The binder, an antibody Fv, covers a surface of ferrous iron transport protein A from Eubacteriales that is formed mainly by the strands and loops near the target's two termini. Hydrophobic side chains lie there among several basic ones.

Target sequence: MKGIYIPLNRVKTGQTCIVQELNATGPERRRMLDLGFIKDTEVKVMRRSPLGDPTAYFIRNTIIALRKEEASKILVKVNS

Starting Fv: VH: EVQLQESGAELMKPGASVKISCKATGYTFTSYNIEWIKQRPGHSLEWIGEIRPKTGKTYYNEKVKGKVTFTADASSNTAYMQLSSLTSEDSAVYYCARYLSVMDYWGQGTTLTVSS VL: DIELTQSPATLSVTPGDSVSLSCRASQSEVDVPHWYQQKSHESPRLLIKYTDERESGIPSRFSGSGSGTDFTLSINSVETEDFGVYFCQQSGYNSTTFGGGTKLDIK

This is the structural model for those sequences.
Amino acid sequence: MKGIYIPLNRVKTGQTCIVQELNATGPERRRMLDLGFIKDTEVKVMRRSPLGDPTAYFIRNTIIALRKEEASKILVKVNS
Amino acid sequence: EVQLQESGAELMKPGASVKISCKATGYTFTSYNIEWIKQRPGHSLEWIGEIRPKTGKTYYNEKVKGKVTFTADASSNTAYMQLSSLTSEDSAVYYCARYLSVMDYWGQGTTLTVSS
Amino acid sequence: DIELTQSPATLSVTPGDSVSLSCRASQSEVDVPHWYQQKSHESPRLLIKYTDERESGIPSRFSGSGSGTDFTLSINSVETEDFGVYFCQQSGYNSTTFGGGTKLDIK
């Protein structure tokens, strides 16, 4: 199965995806790597705030809130 | 600067085989997939398939199964598409494109003419 | 597999007109359509990604919208360099699909 690749901010609430690539650079990239957004890591979209941003993500047994801008730089593969 | 440079135009006879190359520069070759797209004159774009240079995995459109073979050479940053048993239906422009979630950079296209 | 139906097949307009190009998907998917422009004798060029995000360097007169299965590319005040063919594209789990294209011609 080829799979579908999209930015993390476009994955629907409740879905699970796998990190494929970081388009972030410099300090932002280092922060995302430190948080565990490493290739092949599983992420679950937990919930969005009432205003639609930020969104809570479950990754490596931790919940991380990311704004749309931040999440858009994390490319993921969505399994069916 | 990201660039995909395809090999030159080909004039081929029916029944022959041809190999089209797509050389990538300006980015890490193994970090992106390469898509191959066919366009016959006056027709839409048709997805042929994808190769993932990092793993060598390939995915083909069912319509072209058995017709095409993709390879990639990470040492030369080049992807290849081989077409076999050529017919006039294979006459088209063939594009390669870089892909993770969109096709953001495209080659210039390789024109293949299959003429008896 | 997803089928993408673009309409109309051809639009004939005068520079300065505003137009809307339609792309309809046979089913909703996790990915959403992206839009490409192809001018005569050129490679396709990415215009709009993820339905509504302009690619860097694309003029603001291009915009995208839509949801579910119905998507639109809008061009406000068409310029002479905009004539060509526009394709929508969407990835599925096993394949990638392009629409049939809309040709934007000078009237």

All structures and changes in binding described here are computed, not measured. H: and L: mark the binder's heavy and light chains, target residues carry no prefix, and numbering is sequential along each chain.

## Design 1

H:p.Ser101Val and L:p.Gly92Val replace a serine resting on Tyr5 and a glycine grazing Lys2, Gly3 and Ile4. Predicted affinity falls sharply from that of the starting Fv. No reliable pose emerges; branched side chains may crowd one or both sites.

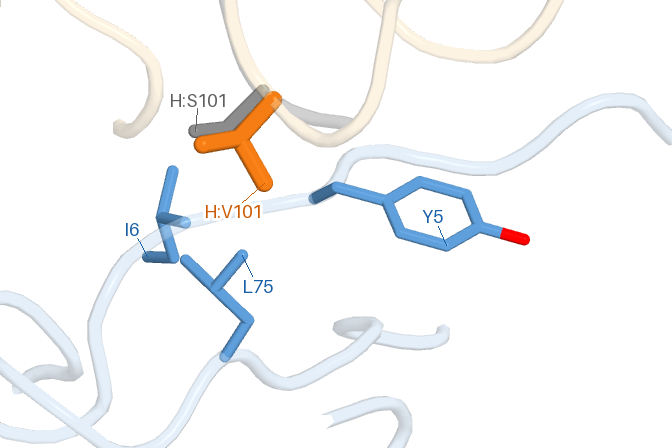
H:p.Ser101Val overlaid on the earlier pose, with the old side chain gray, the new one orange, and target Tyr5, Ile6 and Leu75 blue. Dashes in these pictures mark polar contacts in a single prediction; the text goes by what most predictions agree on, which may be fewer bonds.

## Design 2

L:p.Glu53Val removes one of two CDR-L2 salt bridges to Arg10. The replacement is predicted to weaken binding greatly. The Fv cannot be placed with confidence, suggesting that the starting interface depends on this charge pair.

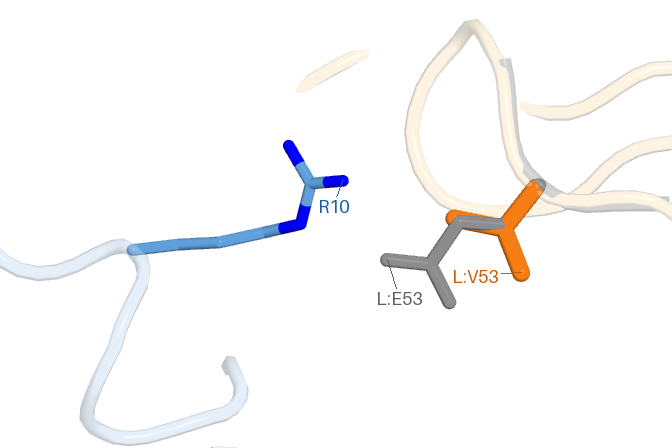
L:p.Glu53Val overlaid on the earlier pose beside Arg10.

## Design 3

H:p.Ser101Glu puts an acid at the Tyr5 contact, while L:p.Tyr50Phe takes the hydroxyl from a ring lying against Pro7 and Arg10. The design is far inferior by the score. Its pose is uncertain, and either a buried charge or the missing hydroxyl could be responsible.

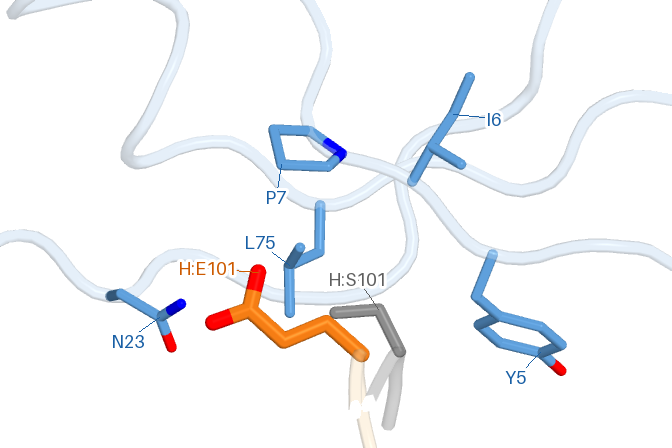
H:p.Ser101Glu overlaid on the earlier pose near Tyr5, Pro7 and Leu75.

## Design 4

L:p.Val32Leu enlarges a residue that skims Arg10, and L:p.Tyr50Phe again alters the ring on Pro7 and Arg10. The pair is expected to hurt badly. No dependable pose results. The shared phenylalanine is a suspect, although neither design isolates it.

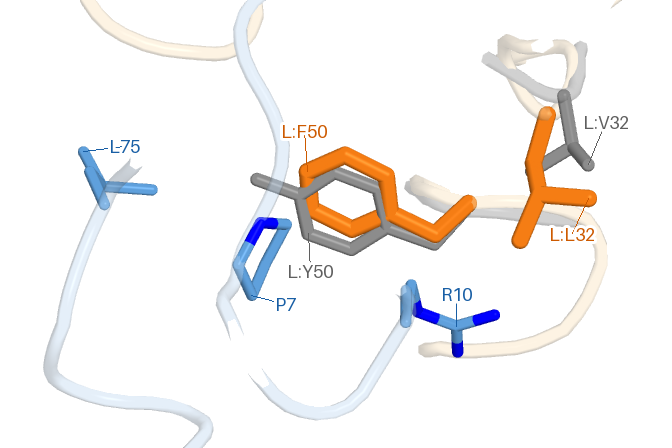
L:p.Tyr50Phe and L:p.Val32Leu overlaid on the earlier pose near Pro7, Arg10 and Leu75.

## Design 5

L:p.Ser91Val changes a CDR-L3 residue in faint contact with Lys2 and Ile4. It is predicted to destabilize the complex severely. The binding mode is unresolved; valine's branched shape may fit this loop poorly.

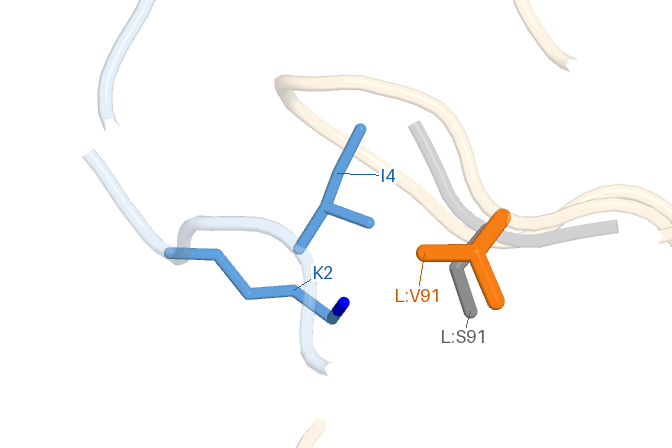
L:p.Ser91Val overlaid on the earlier pose near Lys2 and Ile4.

## Design 6

L:p.Tyr93Glu replaces a residue that lies against Met1, Ile4, Asn79 and Ser80 and forms backbone hydrogen bonds with Lys2 and Gly3. Predicted affinity is essentially unchanged, and the starting Fv remains the current lead. Glutamate loses Asn79 and Ser80 but keeps the rest, while L:Asp31 gains contact with Ile4. The backbone pairing may matter more than the ring.

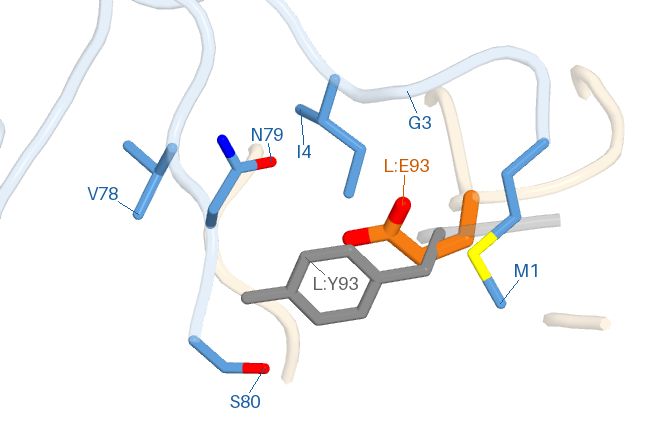
L:p.Tyr93Glu with Met1, Ile4, Asn79 and Ser80.

## Design 7

H:p.Asn33Phe replaces a residue that just reaches Tyr5, and H:p.Tyr59Phe alters a ring resting on Met1 and Lys2. Together they are predicted to strengthen binding, and this design becomes the current lead. H:Phe33 packs against Tyr5, and H:Phe59 stays on Lys2. Lys2 also gains a salt bridge from H:Glu50 and packing from H:Arg52, while H:Lys54 stops packing against Lys39. Aromatic cover for Tyr5 plausibly helps, but the two replacements cannot be separated.

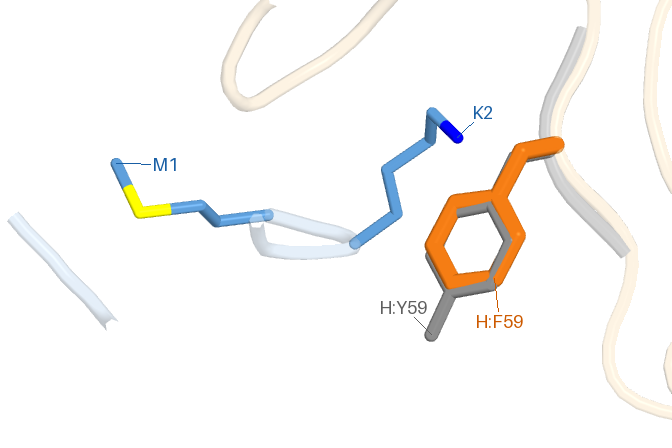
H:p.Tyr59Phe with Met1 and Lys2.

## Design 8

L:p.Asn94Asp adds a charge to a residue sitting against Met1. Predicted affinity falls steeply. Aspartate only brushes Met1 and Lys2, H:Arg52 loses its hydrogen bond and packing with Tyr5, and L:Asp31 leaves Ile6. The charge may shift how the target's first strand is held.

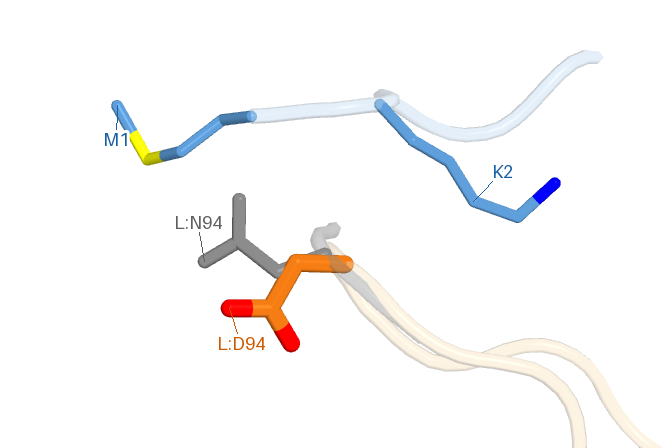
L:p.Asn94Asp with Met1 and Lys2.

## Design 9

L:p.Glu53Val again removes a salt bridge to Arg10, now with both heavy-chain phenylalanines present. This time it is expected to help, and it joins the current lead. Valine scarcely reaches Arg10, so the contacts do not explain the gain. Firmer heavy-chain anchoring may have made the bridge dispensable.

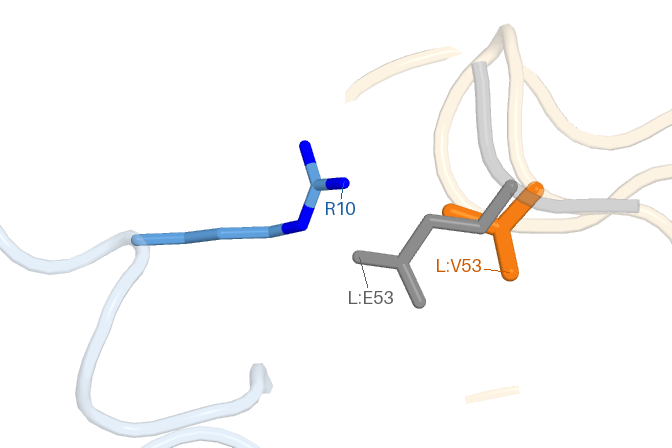
L:p.Glu53Val with Arg10.

## Design 10

H:p.Phe59Tyr restores the hydroxyl near Met1 and Lys2, H:p.Leu100Tyr enlarges the residue on Glu21 and Leu75, and L:p.Tyr93Glu removes the ring spanning both target termini. By the score, the result is far inferior to the current lead. H:Tyr59 keeps its partners, H:Tyr100 hydrogen-bonds to the backbone of Glu21, Leu22 and Asn23, and L:Glu93 bonds to Ser80. These contacts leave the loss unexplained, though new hydrogen bonds may not repay the cost of stripping water from polar groups.

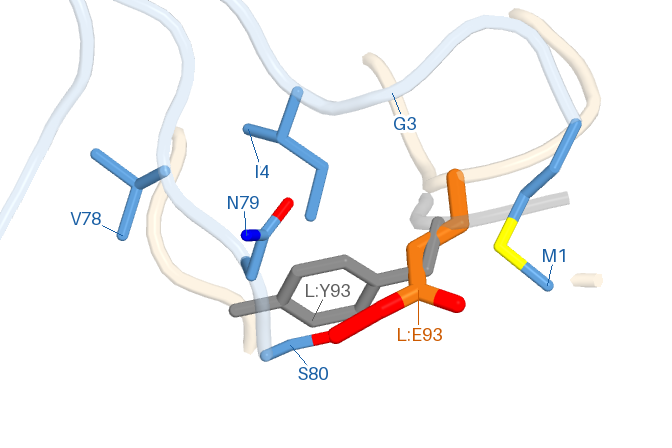
L:p.Tyr93Glu with Met1, Gly3, Ile4 and Ser80.

## Design 11

H:p.Tyr99Thr and L:p.Ser91Pro replace residues that lightly touch Tyr5 and the pair Lys2 and Ile4, respectively; L:p.Pro33Ser changes one with no lasting target contact. The combination is predicted to stabilize the complex and becomes the current lead.

L:Pro91 packs against Ile4, whereas H:Thr99 and L:Ser33 make no steady contact. Elsewhere, L:Ser28 gains a backbone hydrogen bond to Lys12, L:Val32 settles on Arg10, and L:Tyr93 bonds to Gln15, while some packing on Lys2, Glu21 and Val78 is lost. Exchanging the prolines may reshape the light-chain loops in a way L:Val91 could not, although no single replacement can be credited.

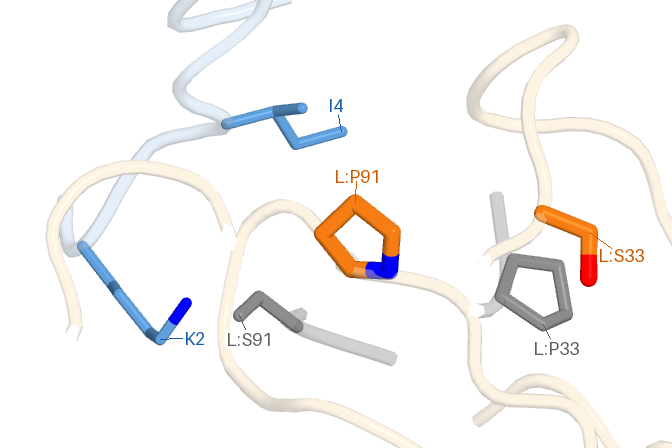
L:p.Ser91Pro and L:p.Pro33Ser with Lys2 and Ile4.

## Design 12

H:p.Phe59Lys replaces the ring on Met1 and Lys2. L:p.Tyr50Met replaces the residue covering Pro7 and Arg10, which now also has a backbone hydrogen bond to Arg10. The pair is predicted to weaken binding greatly. No credible pose is found; repulsion from Lys2 and lost aromatic packing are both possible causes.

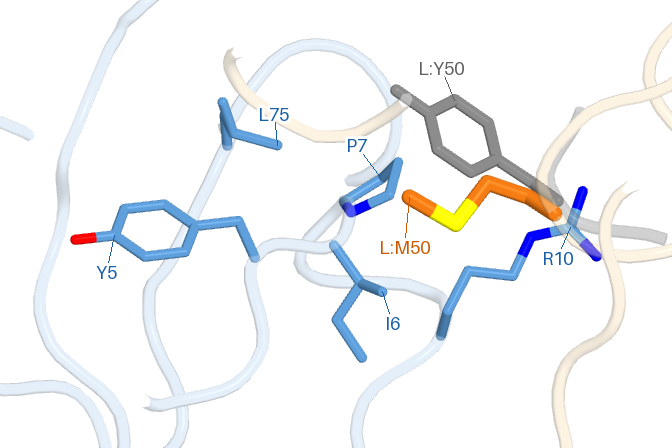
L:p.Tyr50Met overlaid on the earlier pose near Tyr5, Pro7 and Arg10.

## Design 13

H:p.Phe59Trp enlarges the ring on Met1 and Lys2, again with L:p.Tyr50Met at Pro7 and Arg10. Predicted affinity falls sharply. The pose is uncertain even without an added positive charge, which points toward the shared methionine, though tryptophan may also be too bulky.

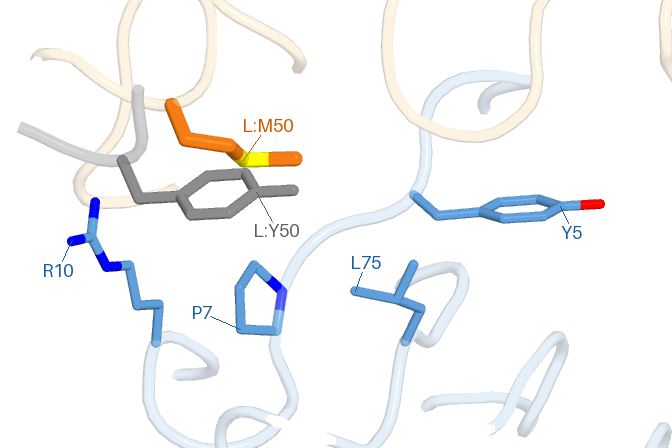
L:p.Tyr50Met with Tyr5, Pro7, Arg10 and Leu75.

## Design 14

H:p.Leu100Val shortens the residue on Leu75, while L:p.Thr51Gln and L:p.Val53Gln lengthen two at the edge of Arg10. The design is inferior by the score. H:Val100 meets Tyr5 instead of Leu75, and neither glutamine engages Arg10 more closely. L:Val32 takes over Ile6 from L:Val30, and L:Tyr93 gains Met1. Losing the hydrophobic contact with Leu75 may contribute to the decline.

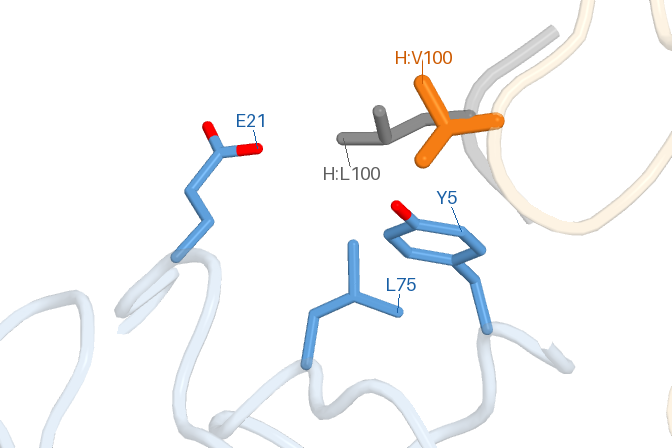
H:p.Leu100Val with Tyr5, Glu21 and Leu75.

## Design 15

H:p.Arg52His replaces a hydrogen-bond partner of Tyr5 and the Lys2 backbone, L:p.Asp31Thr removes a salt bridge to Lys12, and L:p.Tyr50Leu removes the ring on Pro7 and Arg10. The set is expected to hurt severely. The model cannot settle on a pose, perhaps because three anchoring points change at once.

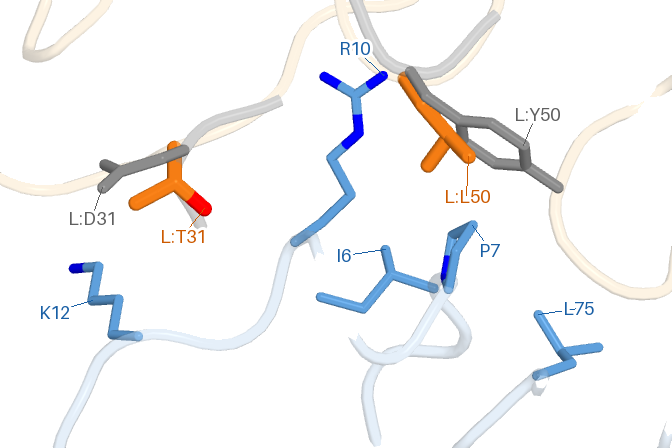
L:p.Tyr50Leu and L:p.Asp31Thr overlaid on the earlier pose near Pro7, Arg10 and Lys12.

## Design 16

H:p.Glu50Asp and L:p.Ser95Phe change residues now in marginal contact with Lys2, and L:p.Asp31Phe replaces the acid paired with Lys12. They are predicted to destabilize the complex greatly. With no trustworthy pose, the lost salt bridge and added bulk remain only candidate explanations.

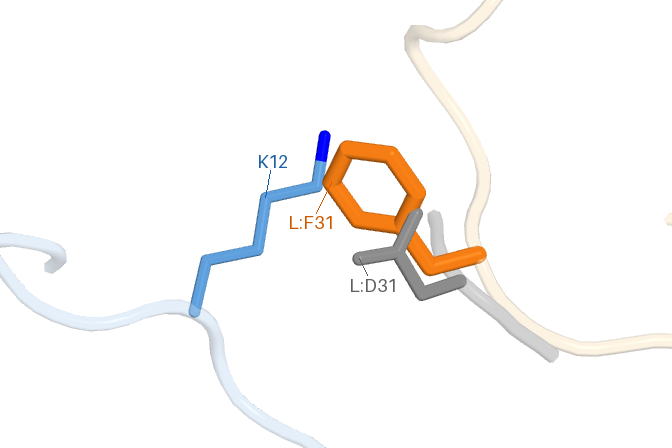
L:p.Asp31Phe overlaid on the earlier pose beside Lys12.

## Design 17

H:p.Phe59Tyr and L:p.Asn94Asp alter residues that touch Met1 and Lys2 firmly and faintly, respectively. L:p.Tyr93Phe takes the hydroxyl from a residue bonded to Gln15. Predicted affinity holds about level, and the current lead stays. L:Phe93 loses the Gln15 bond, keeps its packing and backbone bonds, and adds Met1; the other two positions keep their contacts. Aspartate may cost less than in design 8 because L:Asn94 has already loosened from Met1.

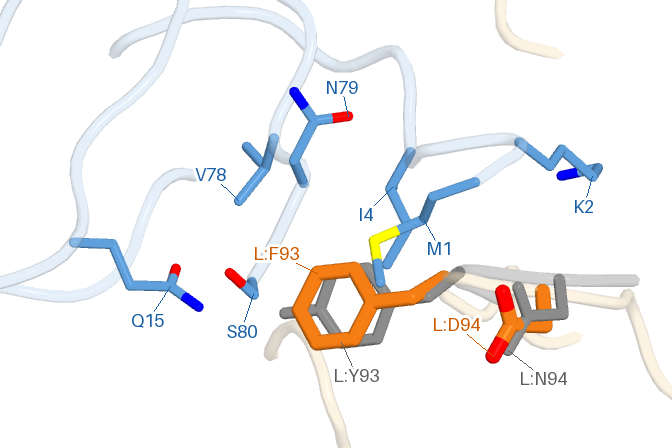
L:p.Tyr93Phe and L:p.Asn94Asp with Met1, Lys2, Ile4 and Gln15.

## What the predictions favor

Design 11 is the best overall, with predicted affinity far above the start. It carries H:p.Asn33Phe, H:p.Tyr59Phe, H:p.Tyr99Thr, L:p.Pro33Ser, L:p.Glu53Val and L:p.Ser91Pro.

Final Fv: VH: EVQLQESGAELMKPGASVKISCKATGYTFTSYFIEWIKQRPGHSLEWIGEIRPKTGKTFYNEKVKGKVTFTADASSNTAYMQLSSLTSEDSAVYYCARTLSVMDYWGQGTTLTVSS VL: DIELTQSPATLSVTPGDSVSLSCRASQSEVDVSHWYQQKSHESPRLLIKYTDVRESGIPSRFSGSGSGTDFTLSINSVETEDFGVYFCQQPGYNSTTFGGGTKLDIK

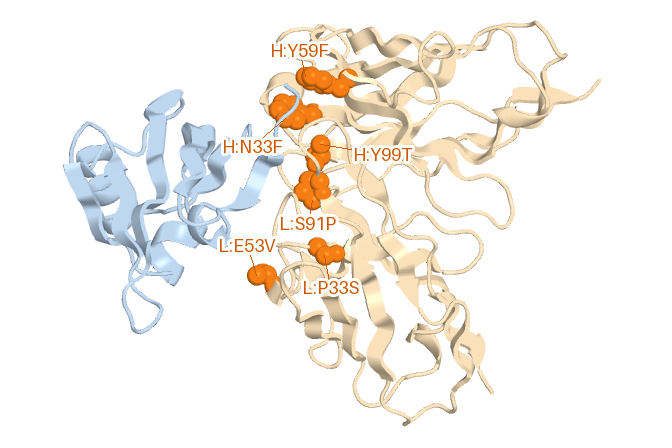
The final complex, with the target pale blue, the binder pale orange, and side chains that differ from the start as orange spheres.

The predictions favor aromatic and hydrophobic cover along the target's N-terminal stretch: H:Phe59 and H:Trp47 at Lys2, H:Phe33 at Tyr5, L:Val30 and L:Pro91 at Ile4, and L:Tyr50 across Pro7 and Arg10, with H:Leu100 reaching nearby Leu75. Hydrogen bonds from H:Arg52 and the L:Tyr93 backbone hold the N-terminus, and the latter position tolerates other side chains. The acids L:Asp31 and L:Asp52 pair with Lys12 and Arg10.

The predictions disfavor designs that replace L:Tyr50, L:Asp31 or H:Leu100, or enlarge H:Ser101, although each of these changes is tested only alongside others. L:Val91 and L:Asp94 are each disfavored as single replacements. Such preferences can depend on the rest of the interface: removing the second acid at Arg10 is expected to hurt the starting Fv but to help once the heavy-chain phenylalanines are in place.